# Substitutions in a nanobody against a TIGR03792 family protein

The target is a TIGR03792 family protein from Okeania: MIIEWLQFKIEESLKEKFLQKDREIWTSFLALQMGFLKKEVWLDSYRGNEVIIVVYWESREQWKSMSQVLLQETESKFREVLGMENYSLLDSREYEVEVTYPHGPHLLSV

The starting nanobody, numbered sequentially rather than by an antibody scheme: EVQLLESGGGEVQPGGSLRLSCAASGSVSSIYVASWYRQAPGKQREWVSTIFLDGSIYYAESVKGRFTISRDNAKNTLYLQMSSLRAEDTAVYYCARIDFDDDLRGPVKAYWGQGTLVTVKP

None of these binders has been made or tested; all structures and binding effects are predictions.

## I98V

Should I98V go into the affinity-maturation round?

Yes; it is predicted to boost binding. In the binder's CDR3, Ile98 rests against the target's helical Ser28 and Leu32. Valine keeps both contacts and adds target Ala31, which binder Ala110 now also meets. Being one carbon smaller, valine may let the loop settle more comfortably against the helix. This variant becomes the template, the best design so far, on which the next step builds.

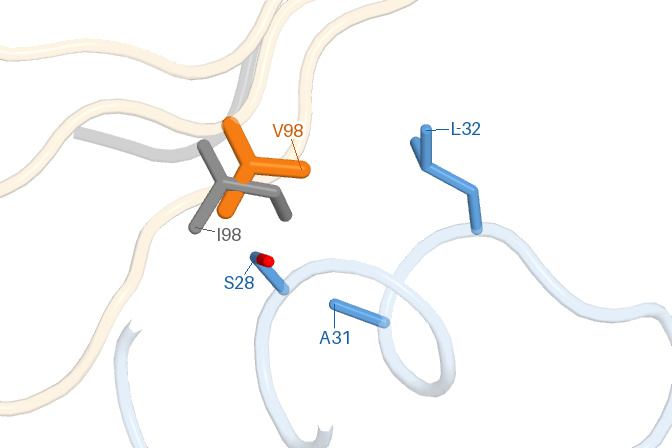
I98V beside target Ser28, Ala31 and Leu32, with the old side chain in gray, the new one in orange and target residues in blue. In every panel, a dashed line is a polar contact in that particular model; only those that persist from model to model count as bonds in the text.

## Y58H + V98Y

Does binding get worse or better with Y58H + V98Y?

Far worse, the prediction says. In the template, binder Tyr58 of CDR2 lies against target Glu73 and Lys77, and binder Val98 against target Ser28, Ala31 and Leu32. The variant cannot be placed reliably on the target, so its contacts are unknown. A bulky tyrosine may overfill the space at 98, though this step cannot separate the substitutions. Neither is kept.

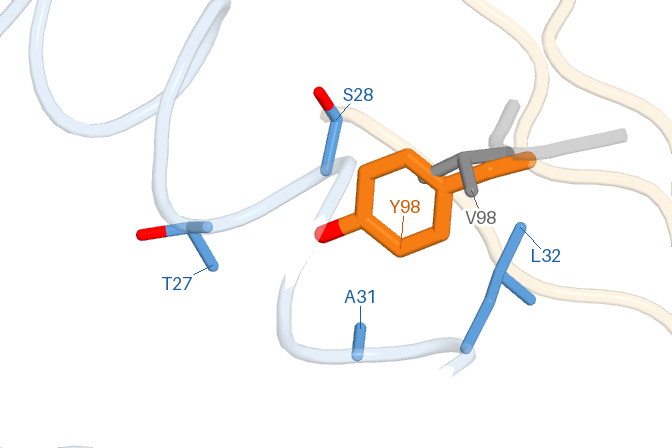
V98Y with target Thr27, Ser28, Ala31 and Leu32.

## G106W

The G106W variant is a better binder than the template: agree or disagree?

Disagree; predicted binding is about equal. Gly106 in the binder's CDR3 only grazes target Arg23, whereas tryptophan lies against it. The added contact brings no clear benefit, so glycine stays.

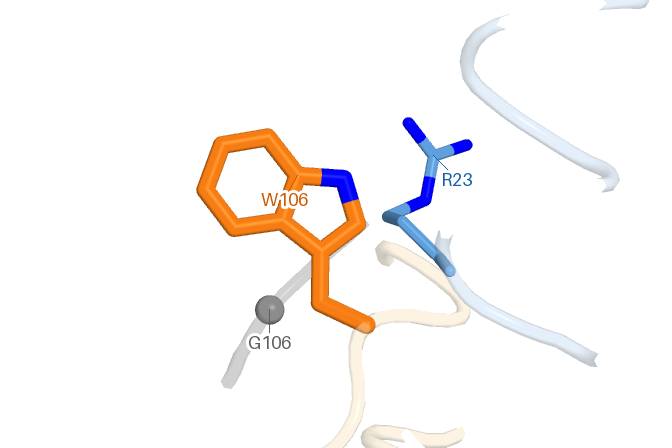
G106W next to target Arg23.

## G106E

Does G106E leave the target bound more firmly than the template does?

No, about as firmly, as modelled. Glycine's faint contact gives way to a hydrogen bond from the Glu106 backbone to target Arg23. Binder Asp101 and Asp103 also gain backbone bonds to that arginine, and binder Leu104 leans on it. These gains do not explain the flat result, and the template is unchanged.

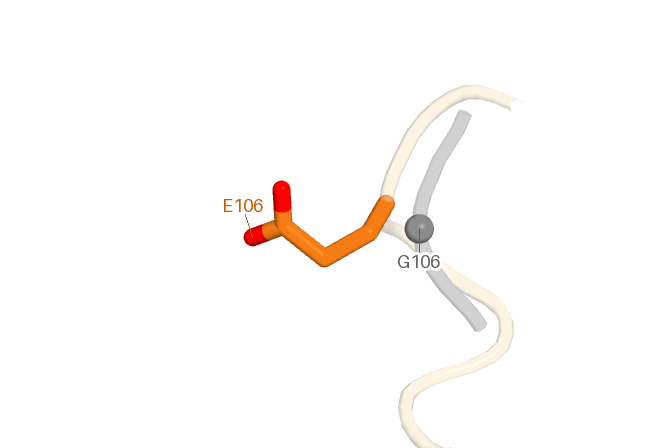
G106E, with no target residue near enough to be drawn.

## Y58H + R105Q

Suppose Y58H + R105Q were introduced. What would happen to binding?

Little change is expected. Binder His58 replaces tyrosine's packing against target Glu73 and Lys77 with a hydrogen bond to Glu73. Position 105 in CDR3 only brushes target Arg23, before and after. Binder Tyr37 gains contact with target Leu70, and binder Trp47 with Glu73. The pair is not kept, but the tolerance of histidine points to V98Y as the likelier cause of the earlier large loss.

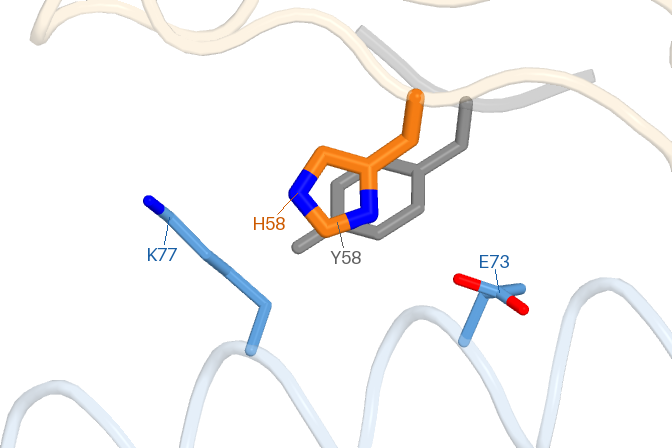
Y58H with target Glu73 and Lys77.

## F52E + A110F

What is the effect of F52E + A110F on binding, in brief?

Strongly negative, by prediction. The template's Phe52 in CDR2 contacts target Ile25 and Lys77, and its Ala110 in CDR3 sits against target Ala31. No trustworthy arrangement of the new complex emerges. Glutamate may remove useful nonpolar surface, phenylalanine may crowd the helix, or both. The pair is dropped.

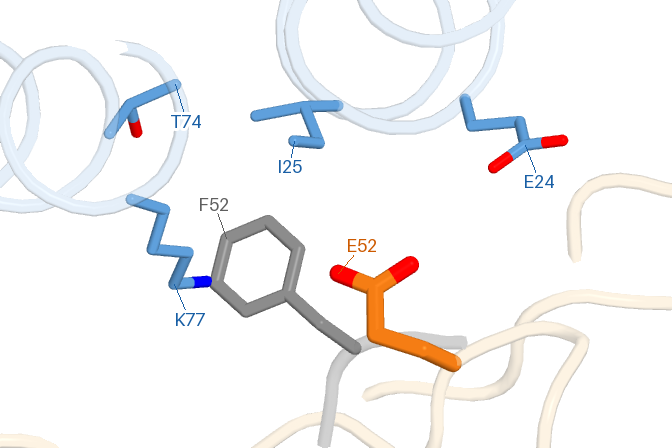
F52E among target Glu24, Ile25, Thr74 and Lys77.

## Y58F

Does Y58F belong in the affinity-maturation round?

It is optional; computed binding seems unaffected. Phenylalanine at binder position 58 covers target Glu73 and Lys77 as tyrosine does, suggesting that the hydroxyl matters little in this template. Binder Val98 loses touch with target Ala31 at no evident cost. Tyr58 stays.

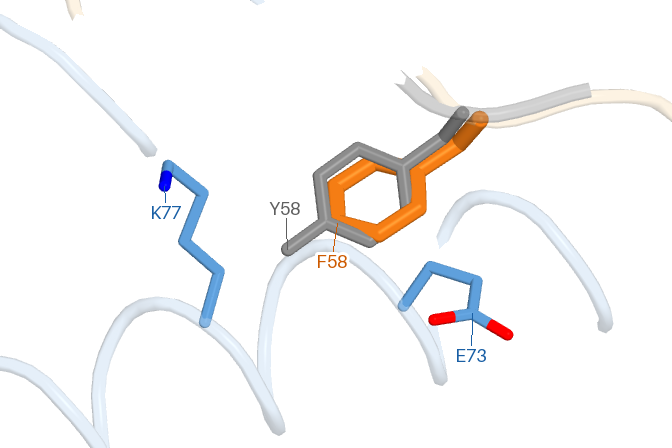
Y58F beside target Glu73 and Lys77.

## L104P + P107E

Is binding worse or better with the L104P + P107E variant?

Better, according to the prediction. In the binder's CDR3, Pro104 keeps the backbone hydrogen bond that leucine makes to target Arg23. Glu107 lightly touches that arginine, where Pro107 has no lasting contact, and binder Asp103 gains a backbone bond to it.

Proline may stiffen the loop in a useful shape, and glutamate may add attraction to the positive charge, but neither can be credited alone. Both enter the template.

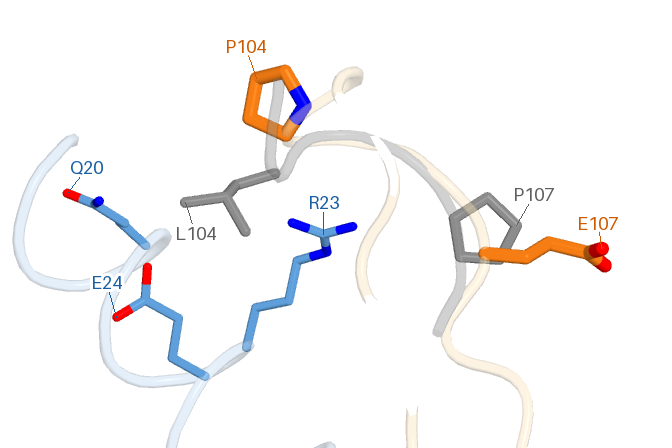
L104P + P107E with target Gln20, Arg23 and Glu24.

## V98I

Would you agree that V98I makes a better binder than the template?

No; it is predicted to bind worse. Restoring isoleucine at binder position 98 preserves contact with target Ser28 and Leu32 but gives up Ala31. This mirrors the first step and supports the idea that the smaller side chain fits better. Val98 stays.

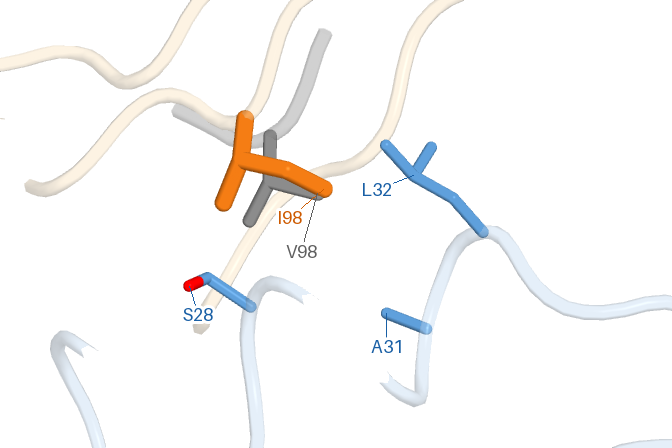
V98I with target Ser28, Ala31 and Leu32.

## S35T + D54R

Is the target held more firmly after S35T + D54R?

No, less firmly, as computed. Position 35 in the binder's CDR1 skims target Leu32 with either side chain. In CDR2, Asp54 forms a salt bridge with target Lys77, while Arg54 finds no stable partner. Binder Ser56 also loses its hydrogen bond to Lys77, and binder Phe100 its contact with target Glu24. A positive charge near lysine is plausibly unfavorable, although threonine may share the blame. Neither is carried forward.

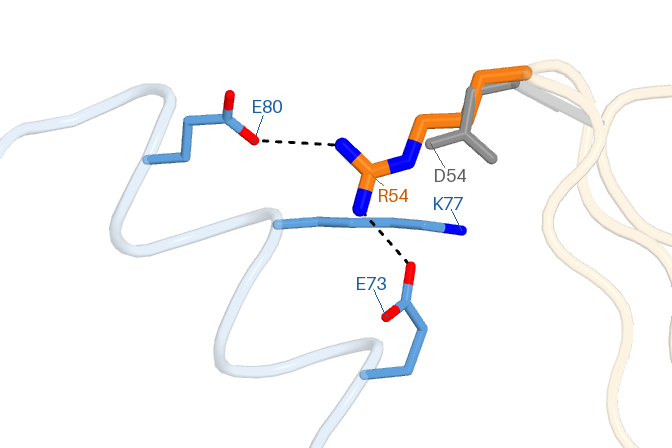
D54R near target Glu73, Lys77 and Glu80, with the old binder laid onto the new pose.

## A96L + D103E

If the binder took on A96L + D103E, what would happen to its binding?

It would be expected to weaken. Both CDR3 positions keep their contacts, 96 against target Leu32 and 103 through its backbone to target Arg23. However, the binder's framework Trp112 loses its hold on Leu32. The larger leucine may displace it, though the effect of D103E is not separated out. The template stands.

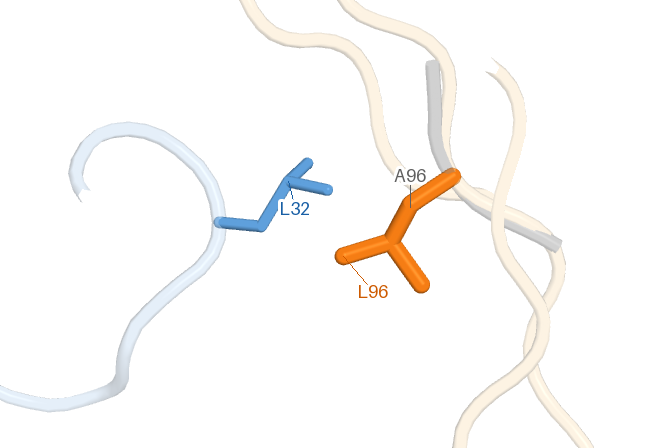
A96L next to target Leu32.

## S35T

How does S35T alone affect predicted binding?

Negatively. Like serine, binder Thr35 scarcely reaches target Leu32, but binder Ala96 now loses contact with that leucine. Binder Tyr37 gains a hydrogen bond to the Leu32 backbone, and binder Arg45 and Trp47 meet target Met34 and Ser67, respectively. The extra methyl group may shift the interface into a poorer fit despite these additions. Ser35 stays, and the loss with S35T + D54R cannot be assigned to arginine alone.

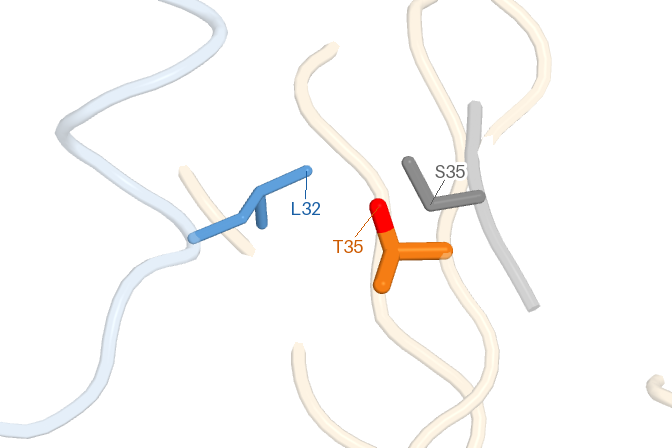
S35T beside target Leu32.

## R97K

Should R97K be included in affinity maturation?

No; it is predicted to undermine binding. Arg97 in the binder's CDR3 has only marginal contact with target Leu32, and lysine has no steady contact at all. So small a difference hardly explains the result; arginine may instead support the loop's shape. It remains in the template.

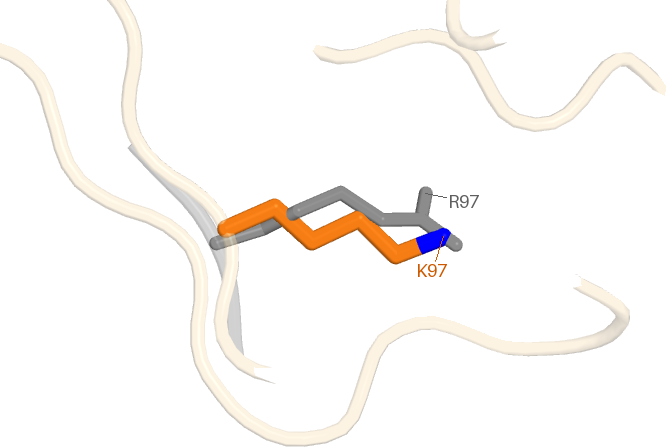
R97K, with no target residue close enough to appear.

## P104Y + A110Y

Which way does binding move with P104Y + A110Y, worse or better?

Worse is the prediction. Binder Tyr104 contacts target Glu16 and Gln20 but lacks proline's backbone bond to target Arg23. Binder Tyr110 meets target Ala31, as alanine does. Losing proline's rigidity or adding bulk at 110 could each be responsible. Both substitutions are set aside.

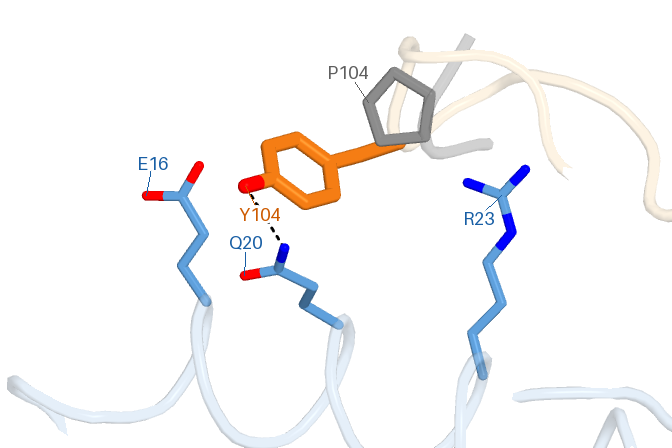
P104Y with target Glu16, Gln20 and Arg23.

## L53P + F100L

L53P + F100L improves on the template: agree or disagree?

Disagree; the two are modelled to bind about equally. In the binder's CDR2, Pro53 gives up leucine's contact with target Glu24. In CDR3, Leu100 retains phenylalanine's contacts with target Arg23 and Glu24 but not Ser28. Binder Pro104 also loses its backbone bond to Arg23. These contacts may be dispensable, or their loss may be offset in some unseen way. The template does not change.

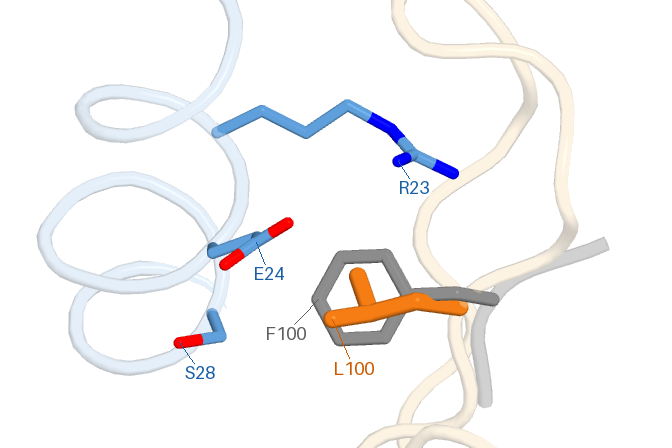
F100L beside target Arg23, Glu24 and Ser28.

## F52W + S56D

Does F52W + S56D give a firmer hold on the target than the template has?

Yes, a firmer hold is predicted. In this template, binder Phe52 contacts only target Lys77, while the larger Trp52 also reaches target Ile25. Binder Asp56 lies against Lys77 and replaces serine's hydrogen bond with a salt bridge, although it sits near the like charge of target Glu80. Binder Tyr58 gains a hydrogen bond to Glu80, and binder Trp47 a contact with target Glu73.

Broader aromatic packing and better charge pairing could both contribute. The two substitutions join the template together.

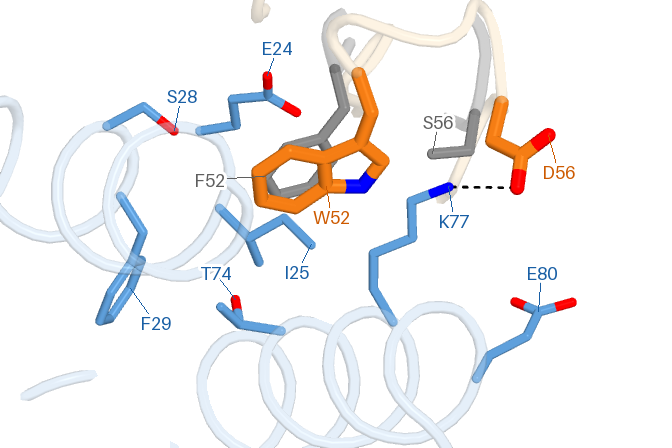
F52W + S56D amid target residues including Ile25, Lys77 and Glu80.

## L53R + G106D

Suppose the binder carried L53R + G106D. How would binding respond?

It is predicted to weaken. Binder Arg53 loses leucine's contact with target Glu24, despite their opposite charges. Binder Gly106 makes a backbone hydrogen bond to target Arg23 in this template, whereas Asp106 merely grazes it. Binder Tyr58 loses target Lys77 and Glu80, and binder Trp47 trades target Glu73 for Ser67. Such scattered changes suggest a shifted fit, which either substitution could cause. Neither is kept.

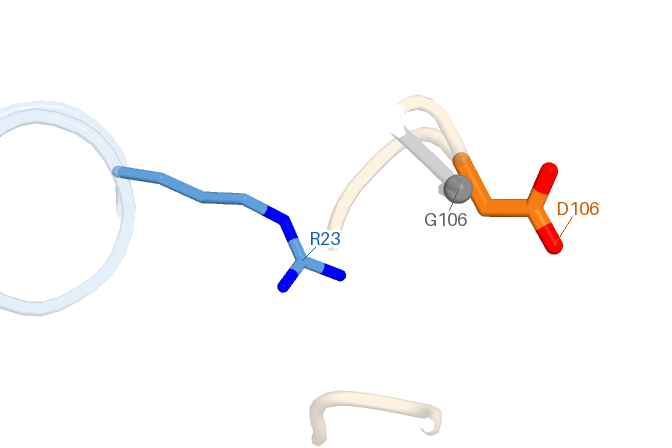
G106D next to target Arg23.

## F52W + S56D + I98V + L104P + P107E

The best design overall combines these substitutions. Its interface is modelled with confidence, and it is predicted to bind far better than the start.

Its sequence is: EVQLLESGGGEVQPGGSLRLSCAASGSVSSIYVASWYRQAPGKQREWVSTIWLDGDIYYAESVKGRFTISRDNAKNTLYLQMSSLRAEDTAVYYCARVDFDDDPRGEVKAYWGQGTLVTVKP

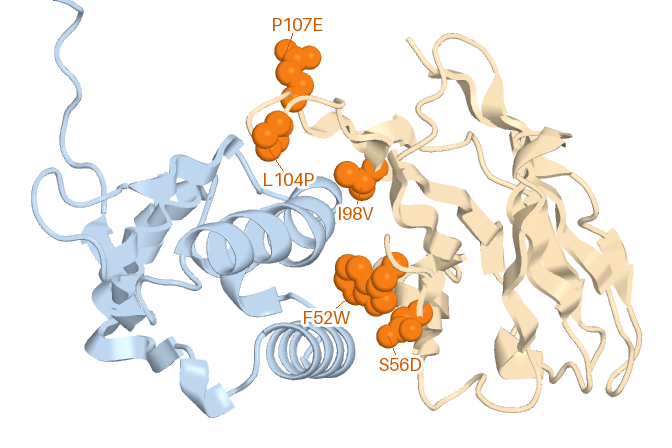
The whole final complex, with the target in pale blue, the binder in pale orange and the side chains that differ from the start as orange spheres.

Around target Ser28, Ala31 and Leu32, the predictions favor small binder side chains, flanked by the framework aromatics Tyr37 and Trp112. Valine is preferred to isoleucine at 98, and serine to threonine at 35. Alanine appears to suit 96 and 110, though that evidence comes from paired substitutions.

Around target Lys77, they favor aromatic and acidic residues in CDR2: Trp52, Asp54, Asp56 and a ring at 58. At target Arg23, they favor a CDR3 loop that offers backbone hydrogen bonds and carries Pro104 together with Glu107. Larger side chains at binder position 106 bring no predicted gain.

The changes to avoid are added bulk facing target Ala31 and Leu32, and lysine in place of binder Arg97. Less certainly, since each appears only in a pair, the predictions also disfavor glutamate at binder position 52, arginine at 53 or 54, tyrosine at 104 and aspartate at 106.